# Designing a nanobody against a Bacillus acetyltransferase

Our target is a GNAT family N-acetyltransferase from Bacillus.

Target sequence: MFSYDVTNELTLASLQLDDADTLLELIQENQAHLGEWLPWVHHCKSIEDVKTFIQSTQTIYNEQKGLEAGIKLNDQLIGVFRLTFNQKIGNIGYWIRQDVQGRGIVTTIVKYMTETFSSKVDDFLSRRSCSK

Starting nanobody, numbered sequentially: QVQLVESGGGLVQAGGSLRLSCGASGTIGIIKSRGWYRQASGKQRELVASITSDGTIKYADSVKGRFTISRDNAKNTVYLQMNSLKPEDTAVYYCKAEILQNGYNNIYWGQGTQVTVSS

The two are predicted to dock like this:
């Protein structure tokens, strides 16, 4: 479980199973836009598909492969942000609700992640090494 | 996944020219934009030039009139022609691609190529 306060209004937070209804509704409300770019959206037709997705985001974090987090604007889930670590700073993926695009949200998140973790990549990856 | 590889960097005298290339390989979805960024020692990475899929081009003020971005979509390659180079242009140059693929807007970076402009 993790949370990063990017701004006072903008948070990256781990997805929990309790988010499943909200995330499904978000996907369905934006399906025409998302489905064009997001083949996996066509496989997220039920609450169980969304729960499976949420569990996969927890596995990625627990296995230290990166993070896949909910983007929250004023505590409202508006999309998903993904960062994978194949090197120091890895590949970034995202999608965001259509009506909040063009407001600099993703640019702000990328800047925050680059500035916050460029010198602390090892700290992020070491969070699971404390207990043997 | 997409891999970006820059080439064409090197040492050049002030007033000279270089052409950078950035090839993209792998499974490539819908390209939203391509661009060049640079990072001088001890400074933050900054935009140099970008081109969106619709052909809109943007340049940093410091390079306007000297640098030209172009692309070859058949080769999935973007270029930066750098003319009238100045010592202030010395930096590591990175290419960037934004690609719609596998349900995400993906941001990829190359490893960088060094450009050094001697006075």
């Amino acid at each position: 479980m993790f949370s990063y306060d990017v701004t006072n209004e903008l948070t990256l937070a781990s997805l929990q199973l309790d988010d499943a209804d909200t995330l499904l509704e978000l996907i369905q409300e934006n399906q025409a836009h998302l489905g064009e770019w997001l083949p996996w959206v066509h496989h997220c037709k039920s609450i169980e598909d969304v729960k499976t997705f949420i569990q996969s985001t927890q596995t990625i974090y627990n296995e230290q492969k990166g993070l896949e987090a909910g983007i929250k604007l004023n505590d409202q889930l508006i999309g998903v942000f993904r960062l994978t670590f194949n090197q120091k700073i890895g590949n970034i993926g995202y999608w965001i609700r259509q009506d909040v695009q063009g407001r600099g949200i993703v640019t702000t998140i990328v800047k925050y992640m680059t500035e916050t973790f460029s010198s602390k990549v090892d700290d992020f990856l070491s969070r699971r090494s404390c207990s043997k | 996944q997409v891999q970006l590889v820059e080439s064409g960097g090197g040492l050049v005298q002030a007033g000279g020219s270089l052409r950078l290339s950035c090839g993209a390989s792998g499974t490539i979805g819908i390209i939203k934009s391509r661009g060049w960024y640079r990072q001088a020692s001890g400074k933050q990475r900054e935009l140099v030039a970008s081109i969106t899929s619709d052909g809109t081009i943007k340049y940093a003020d410091s390079v306007k009139g000297r640098f030209t971005i172009s692309r070859d979509n058949a080769k999935n390659t973007v270029y930066l022609q750098m003319n009238s180079l100045k010592p202030e242009d010395t930096a590591v140059y990175y290419c960037k691609a934004e690609i719609l693929q596998n349900g995400y807007n993906n941001i990829y970076w190359g490893q960088g190529t060094q450009v050094t402009v001697s006075s």

Every structure and outcome here is a computed prediction, untested by experiment.

1. We begin with isoleucine in place of the binder's Gly103, which grazes target Leu38, Trp40 and Trp95, and asparagine in place of Ile107, which lies against target Ile92, their backbones hydrogen-bonded. These swaps weaken predicted binding. No reliable pose emerges, so contacts cannot tell us why. The starting design remains our baseline, the best so far.

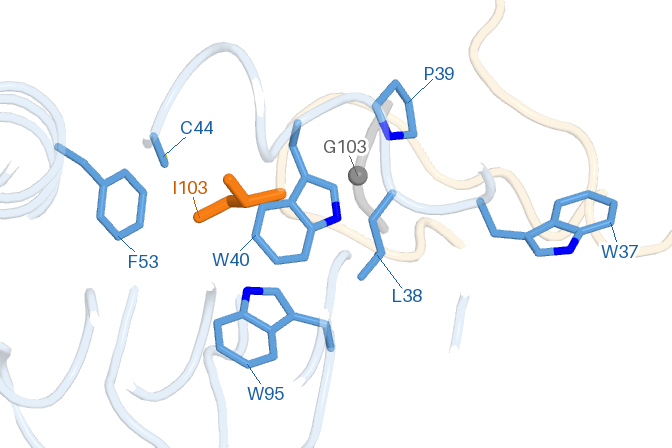
Isoleucine in place of Gly103 near target Leu38, Trp40 and Trp95, with the old residue gray, the new orange and the target's blue. In every panel, a dashed line is a polar contact in that particular model; the discussion ignores those that don't recur across predictions.

2. Next, proline replaces Leu100, which touches target Trp37; methionine replaces Gly103; and leucine replaces Asn105, which hydrogen-bonds to target Tyr94's backbone. Relative to the baseline, predicted binding improves greatly, and we keep all three. Met103 meets target Trp40 and Phe53, adding a backbone hydrogen bond to Trp40. Leu105 preserves the backbone pairing, and as the pose shifts, binder Lys32 and Ser53 join Pro100 against Trp37. Covering more aromatic surface probably helps, though no swap is isolated.

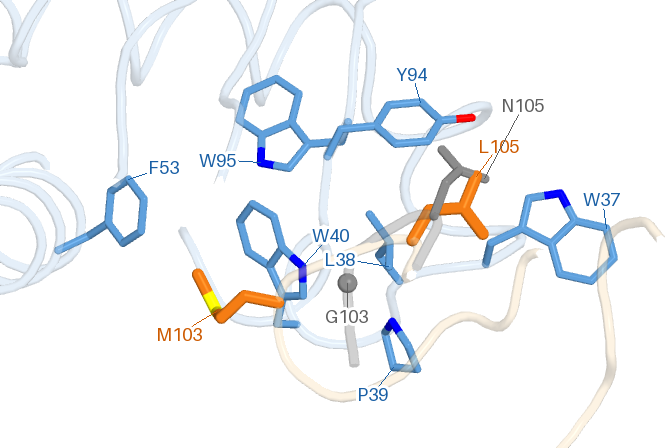
Leucine in place of Asn105 and methionine in place of Gly103, near target Trp40, Phe53 and Tyr94.

3. Now proline replaces Lys32, beside target Trp37, and glutamine replaces Tyr104, which hydrogen-bonds to target Glu68 amid Val80, Arg82, Gly93, Tyr94 and Trp95. On this pair, modelled binding suffers badly, with no dependable pose. Glutamine may underfill the ring's pocket, or proline may distort CDR1, the first binding loop.

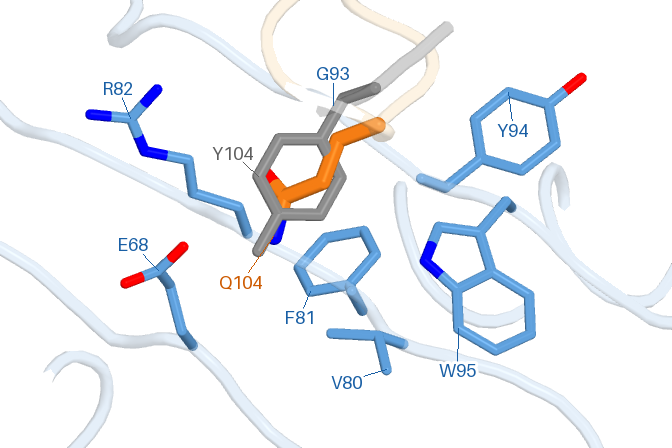
Glutamine in place of Tyr104, overlaid on the earlier pose, near target Glu68, Arg82 and Trp95.

4. This mutant has lysine in place of Pro100, against target Trp37; aspartate in place of Asn102, which skims target Leu38 and Trp40; and threonine in place of the pocket's Tyr104. Together they sharply weaken predicted binding. The nanobody's placement is uncertain, but losing tyrosine is again a plausible cause.

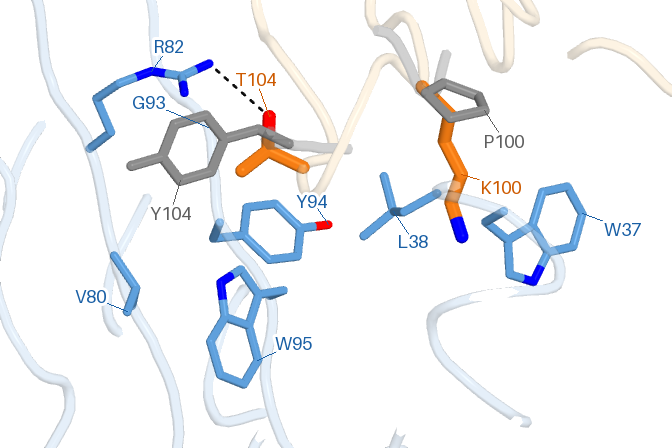
Threonine in place of Tyr104 and lysine in place of Pro100, near target Trp37, Arg82 and Tyr94.

5. Next come arginine in place of Ile30 and tyrosine in place of Ser53, both touching target Trp37, plus glutamate in place of Lys58, which lacks a lasting contact. Computed binding improves, and this becomes our baseline. Arg30 hydrogen-bonds to target Glu36's backbone, Tyr53 also bonds to Glu36, and both rest against Trp37, while Glu58 stays unengaged. Longer side chains probably help by reaching a polar partner while still covering the ring.

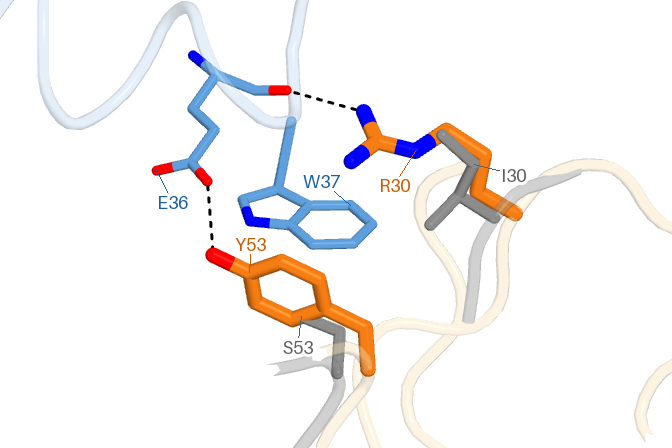
Arginine in place of Ile30 and tyrosine in place of Ser53, near target Glu36 and Trp37.

6. Tyrosine now replaces Glu98, which hydrogen-bonds to target Tyr94; histidine replaces Met103, against target Trp40 and Phe53; and isoleucine replaces Tyr104 in its pocket. Here predicted binding suffers heavily. His103 adds contacts with target Glu68 and Arg82, but Ile104 loses Glu68, Val80 and Trp95. Tyr98 touches Tyr94 without bonding, and binder Tyr53 loses its hydrogen bond. Histidine's gains apparently cannot offset these losses.

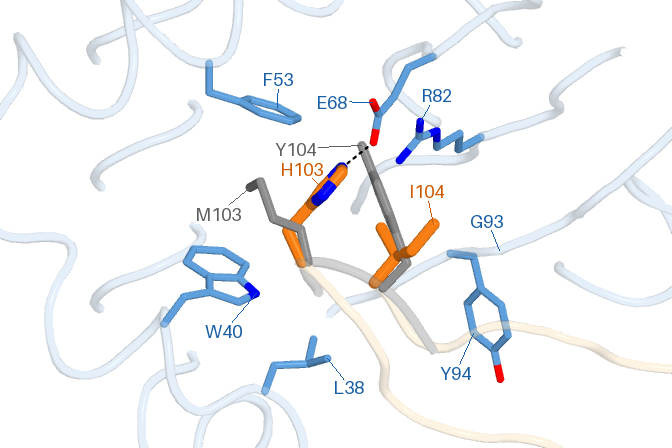
Isoleucine in place of Tyr104 and histidine in place of Met103, near target Trp40, Glu68 and Arg82.

7. Consider tryptophan in place of Arg30 and isoleucine in place of Lys32. Both old residues touch target Trp37, and arginine also bonds to Glu36. These swaps greatly weaken expected binding, leaving no convincing pose. Perhaps this patch prefers flexible, positive side chains near the acidic Glu36.

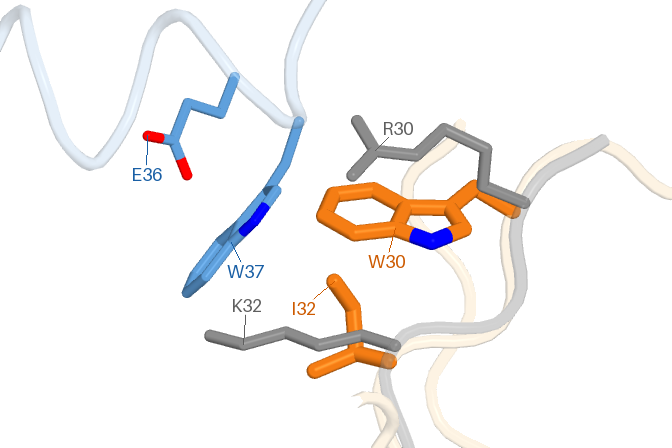
Tryptophan in place of Arg30 and isoleucine in place of Lys32, near target Glu36 and Trp37.

8. Next, aspartate replaces Glu98 and tryptophan replaces Tyr104, the hydrogen-bond partners of target Tyr94 and Glu68 respectively. Relative to the baseline, predicted binding deteriorates. Asp98 keeps its bond, Trp104 reaches target Phe53, binder Arg30 forms a salt bridge with target Glu36, and Lys32 bonds to target Gln101. Yet the Glu68 hydrogen bond disappears, suggesting that tyrosine's hydroxyl matters more than extra bulk.

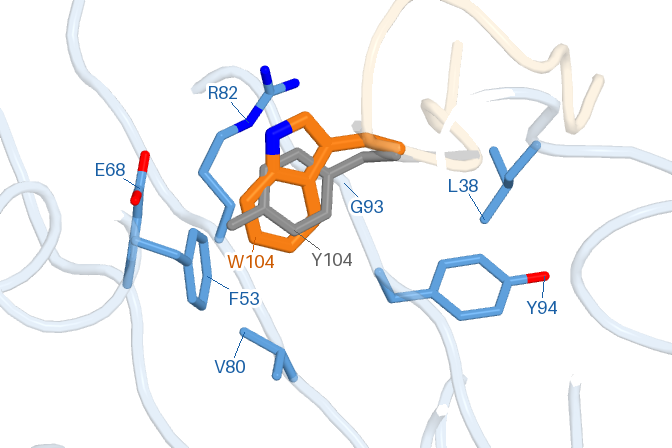
Tryptophan in place of Tyr104, near target Phe53, Glu68 and Arg82.

9. Methionine replaces Pro100, against target Trp37; tryptophan replaces Tyr104, bonded to target Glu68; and isoleucine replaces Leu105, paired with target Tyr94. With this combination, modelled binding suffers severely. Met100 and Ile105 preserve the old contacts, and binder Gln44 gains a bond to target Glu115. Trp104 reaches target Phe53 and Phe81 but loses Trp95 and the Glu68 bond, which may be costly. Binder Tyr53's bond also goes.

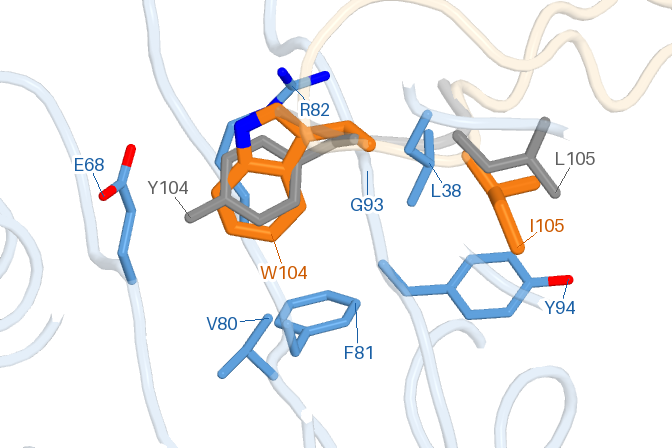
Tryptophan in place of Tyr104 and isoleucine in place of Leu105, near target Glu68, Phe81 and Tyr94.

10. Now phenylalanine replaces Tyr53, which engages target Glu36 and Trp37; alanine replaces Pro100, also on Trp37; and tyrosine replaces Leu105, on target Tyr94. These swaps leave predicted binding essentially unchanged, so the baseline stays. Binder Phe53 and Ala100 still touch Trp37, though the Glu36 bond from position 53 is gone. Tyr105 keeps the backbone pairing and adds target Trp37, Leu38 and Trp95. Gains and losses may cancel, or each may matter little.

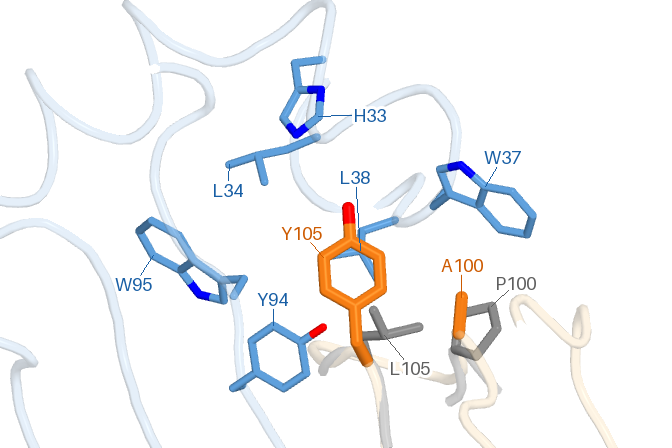
Tyrosine in place of Leu105 and alanine in place of Pro100, near target Trp37, Leu38 and Tyr94.

11. Take methionine in place of Pro100, on target Trp37, and valine in place of Met103, on target Trp40 and Phe53. Against the baseline, computed binding deteriorates steeply, and the pose is unresolved. Short, branched valine may fail to reach the rings that Met103 covers.

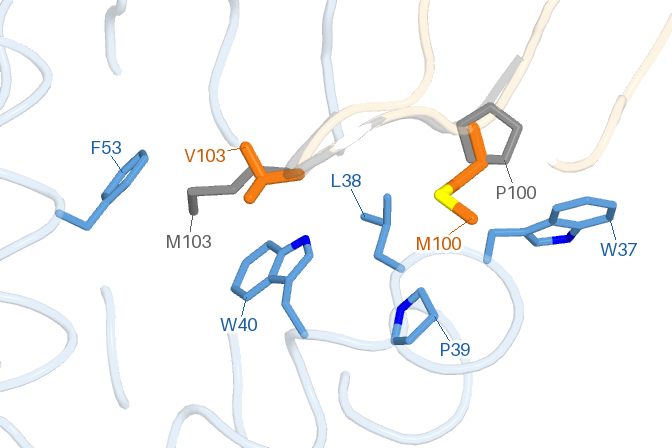
Valine in place of Met103 and methionine in place of Pro100, near target Trp37, Trp40 and Phe53.

12. Isoleucine returns in place of Arg30, bonded to target Glu36, and glutamine replaces Asn106, bonded to target Arg82. On these swaps, predicted binding suffers. Ile30 retains only target Trp37, and Gln106 bonds instead to target Ile92's backbone. Binder Gln44 loses a bond to target Lys111, and Tyr104 sits less snugly against Glu68. The lost polar contacts probably contribute.

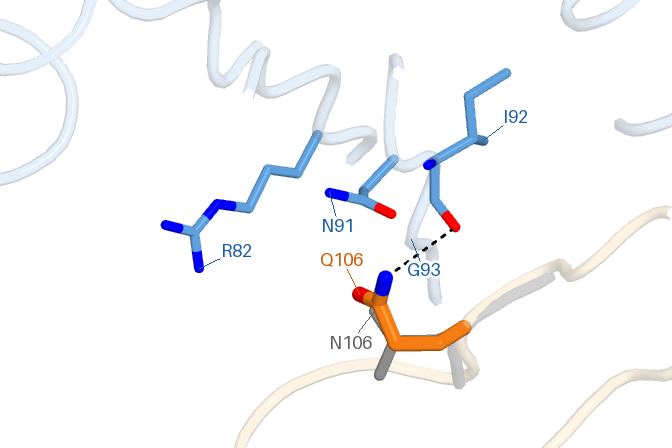
Glutamine in place of Asn106, near target Arg82 and Ile92.

13. Isoleucine again replaces Arg30, now with phenylalanine in place of Ile107, which touches target Ile92 and Tyr94. The pair greatly weakens modelled binding. Phe107 keeps those contacts and adds target Val106 and Val110, but binder positions 30 and 53 both stop bonding to Glu36. That loss may hurt, and the larger ring may fit poorly despite its reach.

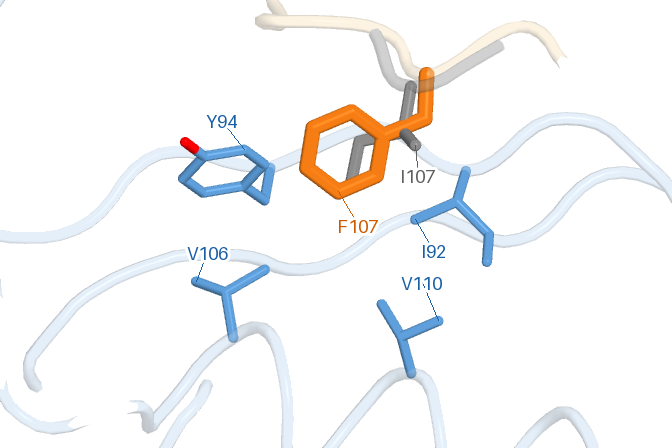
Phenylalanine in place of Ile107, near target Ile92, Tyr94, Val106 and Val110.

14. Next, methionine replaces Arg34, which has no consistent target contact, and glycine replaces Asn102, which brushes target Leu38 and Trp40. Relative to the baseline, predicted binding improves, and we carry both forward. Neither gains a contact, and binder Tyr53 loses its Glu36 bond, so contacts do not explain this. Glycine might ease a turn in the CDR3 loop.

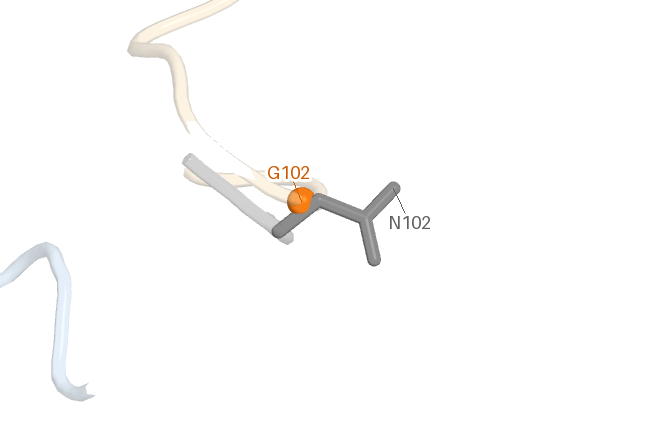
Glycine in place of Asn102, with no target residue near enough to draw.

15. Phenylalanine replaces Arg30 and valine replaces Lys32, both on target Trp37, while asparagine replaces Tyr108, now without a stable contact. Here expected binding suffers greatly. Phe30 and Val32 still touch Trp37 and Asn108 stays unengaged, but the Glu36 backbone bond vanishes, and binder Tyr104 trades target Trp95 for Phe53. Hydrophobic contact alone seems insufficient in CDR1.

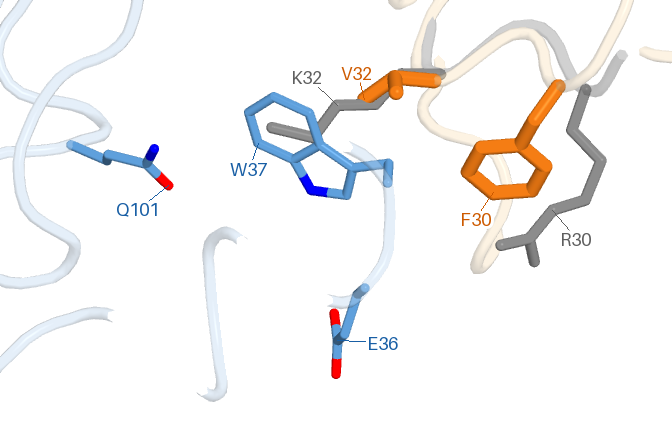
Phenylalanine in place of Arg30 and valine in place of Lys32, near target Glu36, Trp37 and Gln101.

Our best design is mutant 14, which also carries the swaps of mutants 2 and 5. Its interface is confidently modelled, and it is predicted to bind far better than the start.

Final sequence: QVQLVESGGGLVQAGGSLRLSCGASGTIGRIKSMGWYRQASGKQRELVASITYDGTIEYADSVKGRFTISRDNAKNTVYLQMNSLKPEDTAVYYCKAEIPQGMYLNIYWGQGTQVTVSS

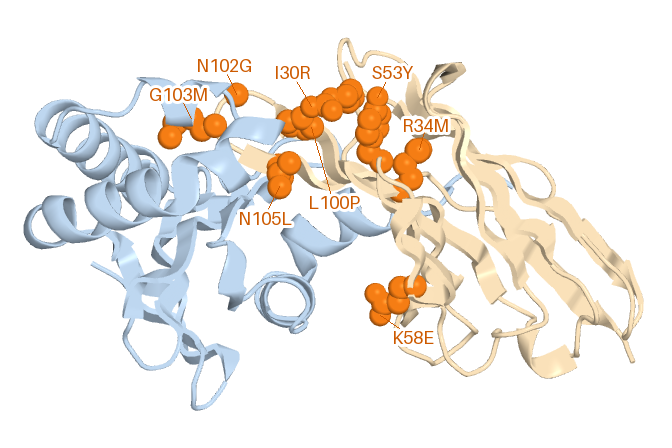
The final complex, with the target pale blue, the binder pale orange and side chains changed from the start as orange spheres.

So what does this target want? Because swaps always come in groups, single-position preferences are inferences. In the binder's CDR3, the predictions favor tyrosine at 104, filling the pocket and bonding to target Glu68, and a long, flexible, hydrophobic methionine at 103 against target Trp40 and Phe53. Hydrophobic Leu105 and Ile107 pair backbones with target Tyr94 and Ile92, while polar Glu98 and Asn106 bond to target Tyr94 and Arg82. From the framework, Gln44 reaches target Lys111 and Glu115.

Around target Trp37, the predictions favor a compact residue at binder position 100, an aromatic at 53, and long, positive side chains at 30 and 32, with Arg30 holding target Glu36's backbone. They disfavor every mutant that replaces Tyr104, puts valine or isoleucine at 103, exchanges Ile107, or makes Arg30 or Lys32 hydrophobic, even when new contacts appear.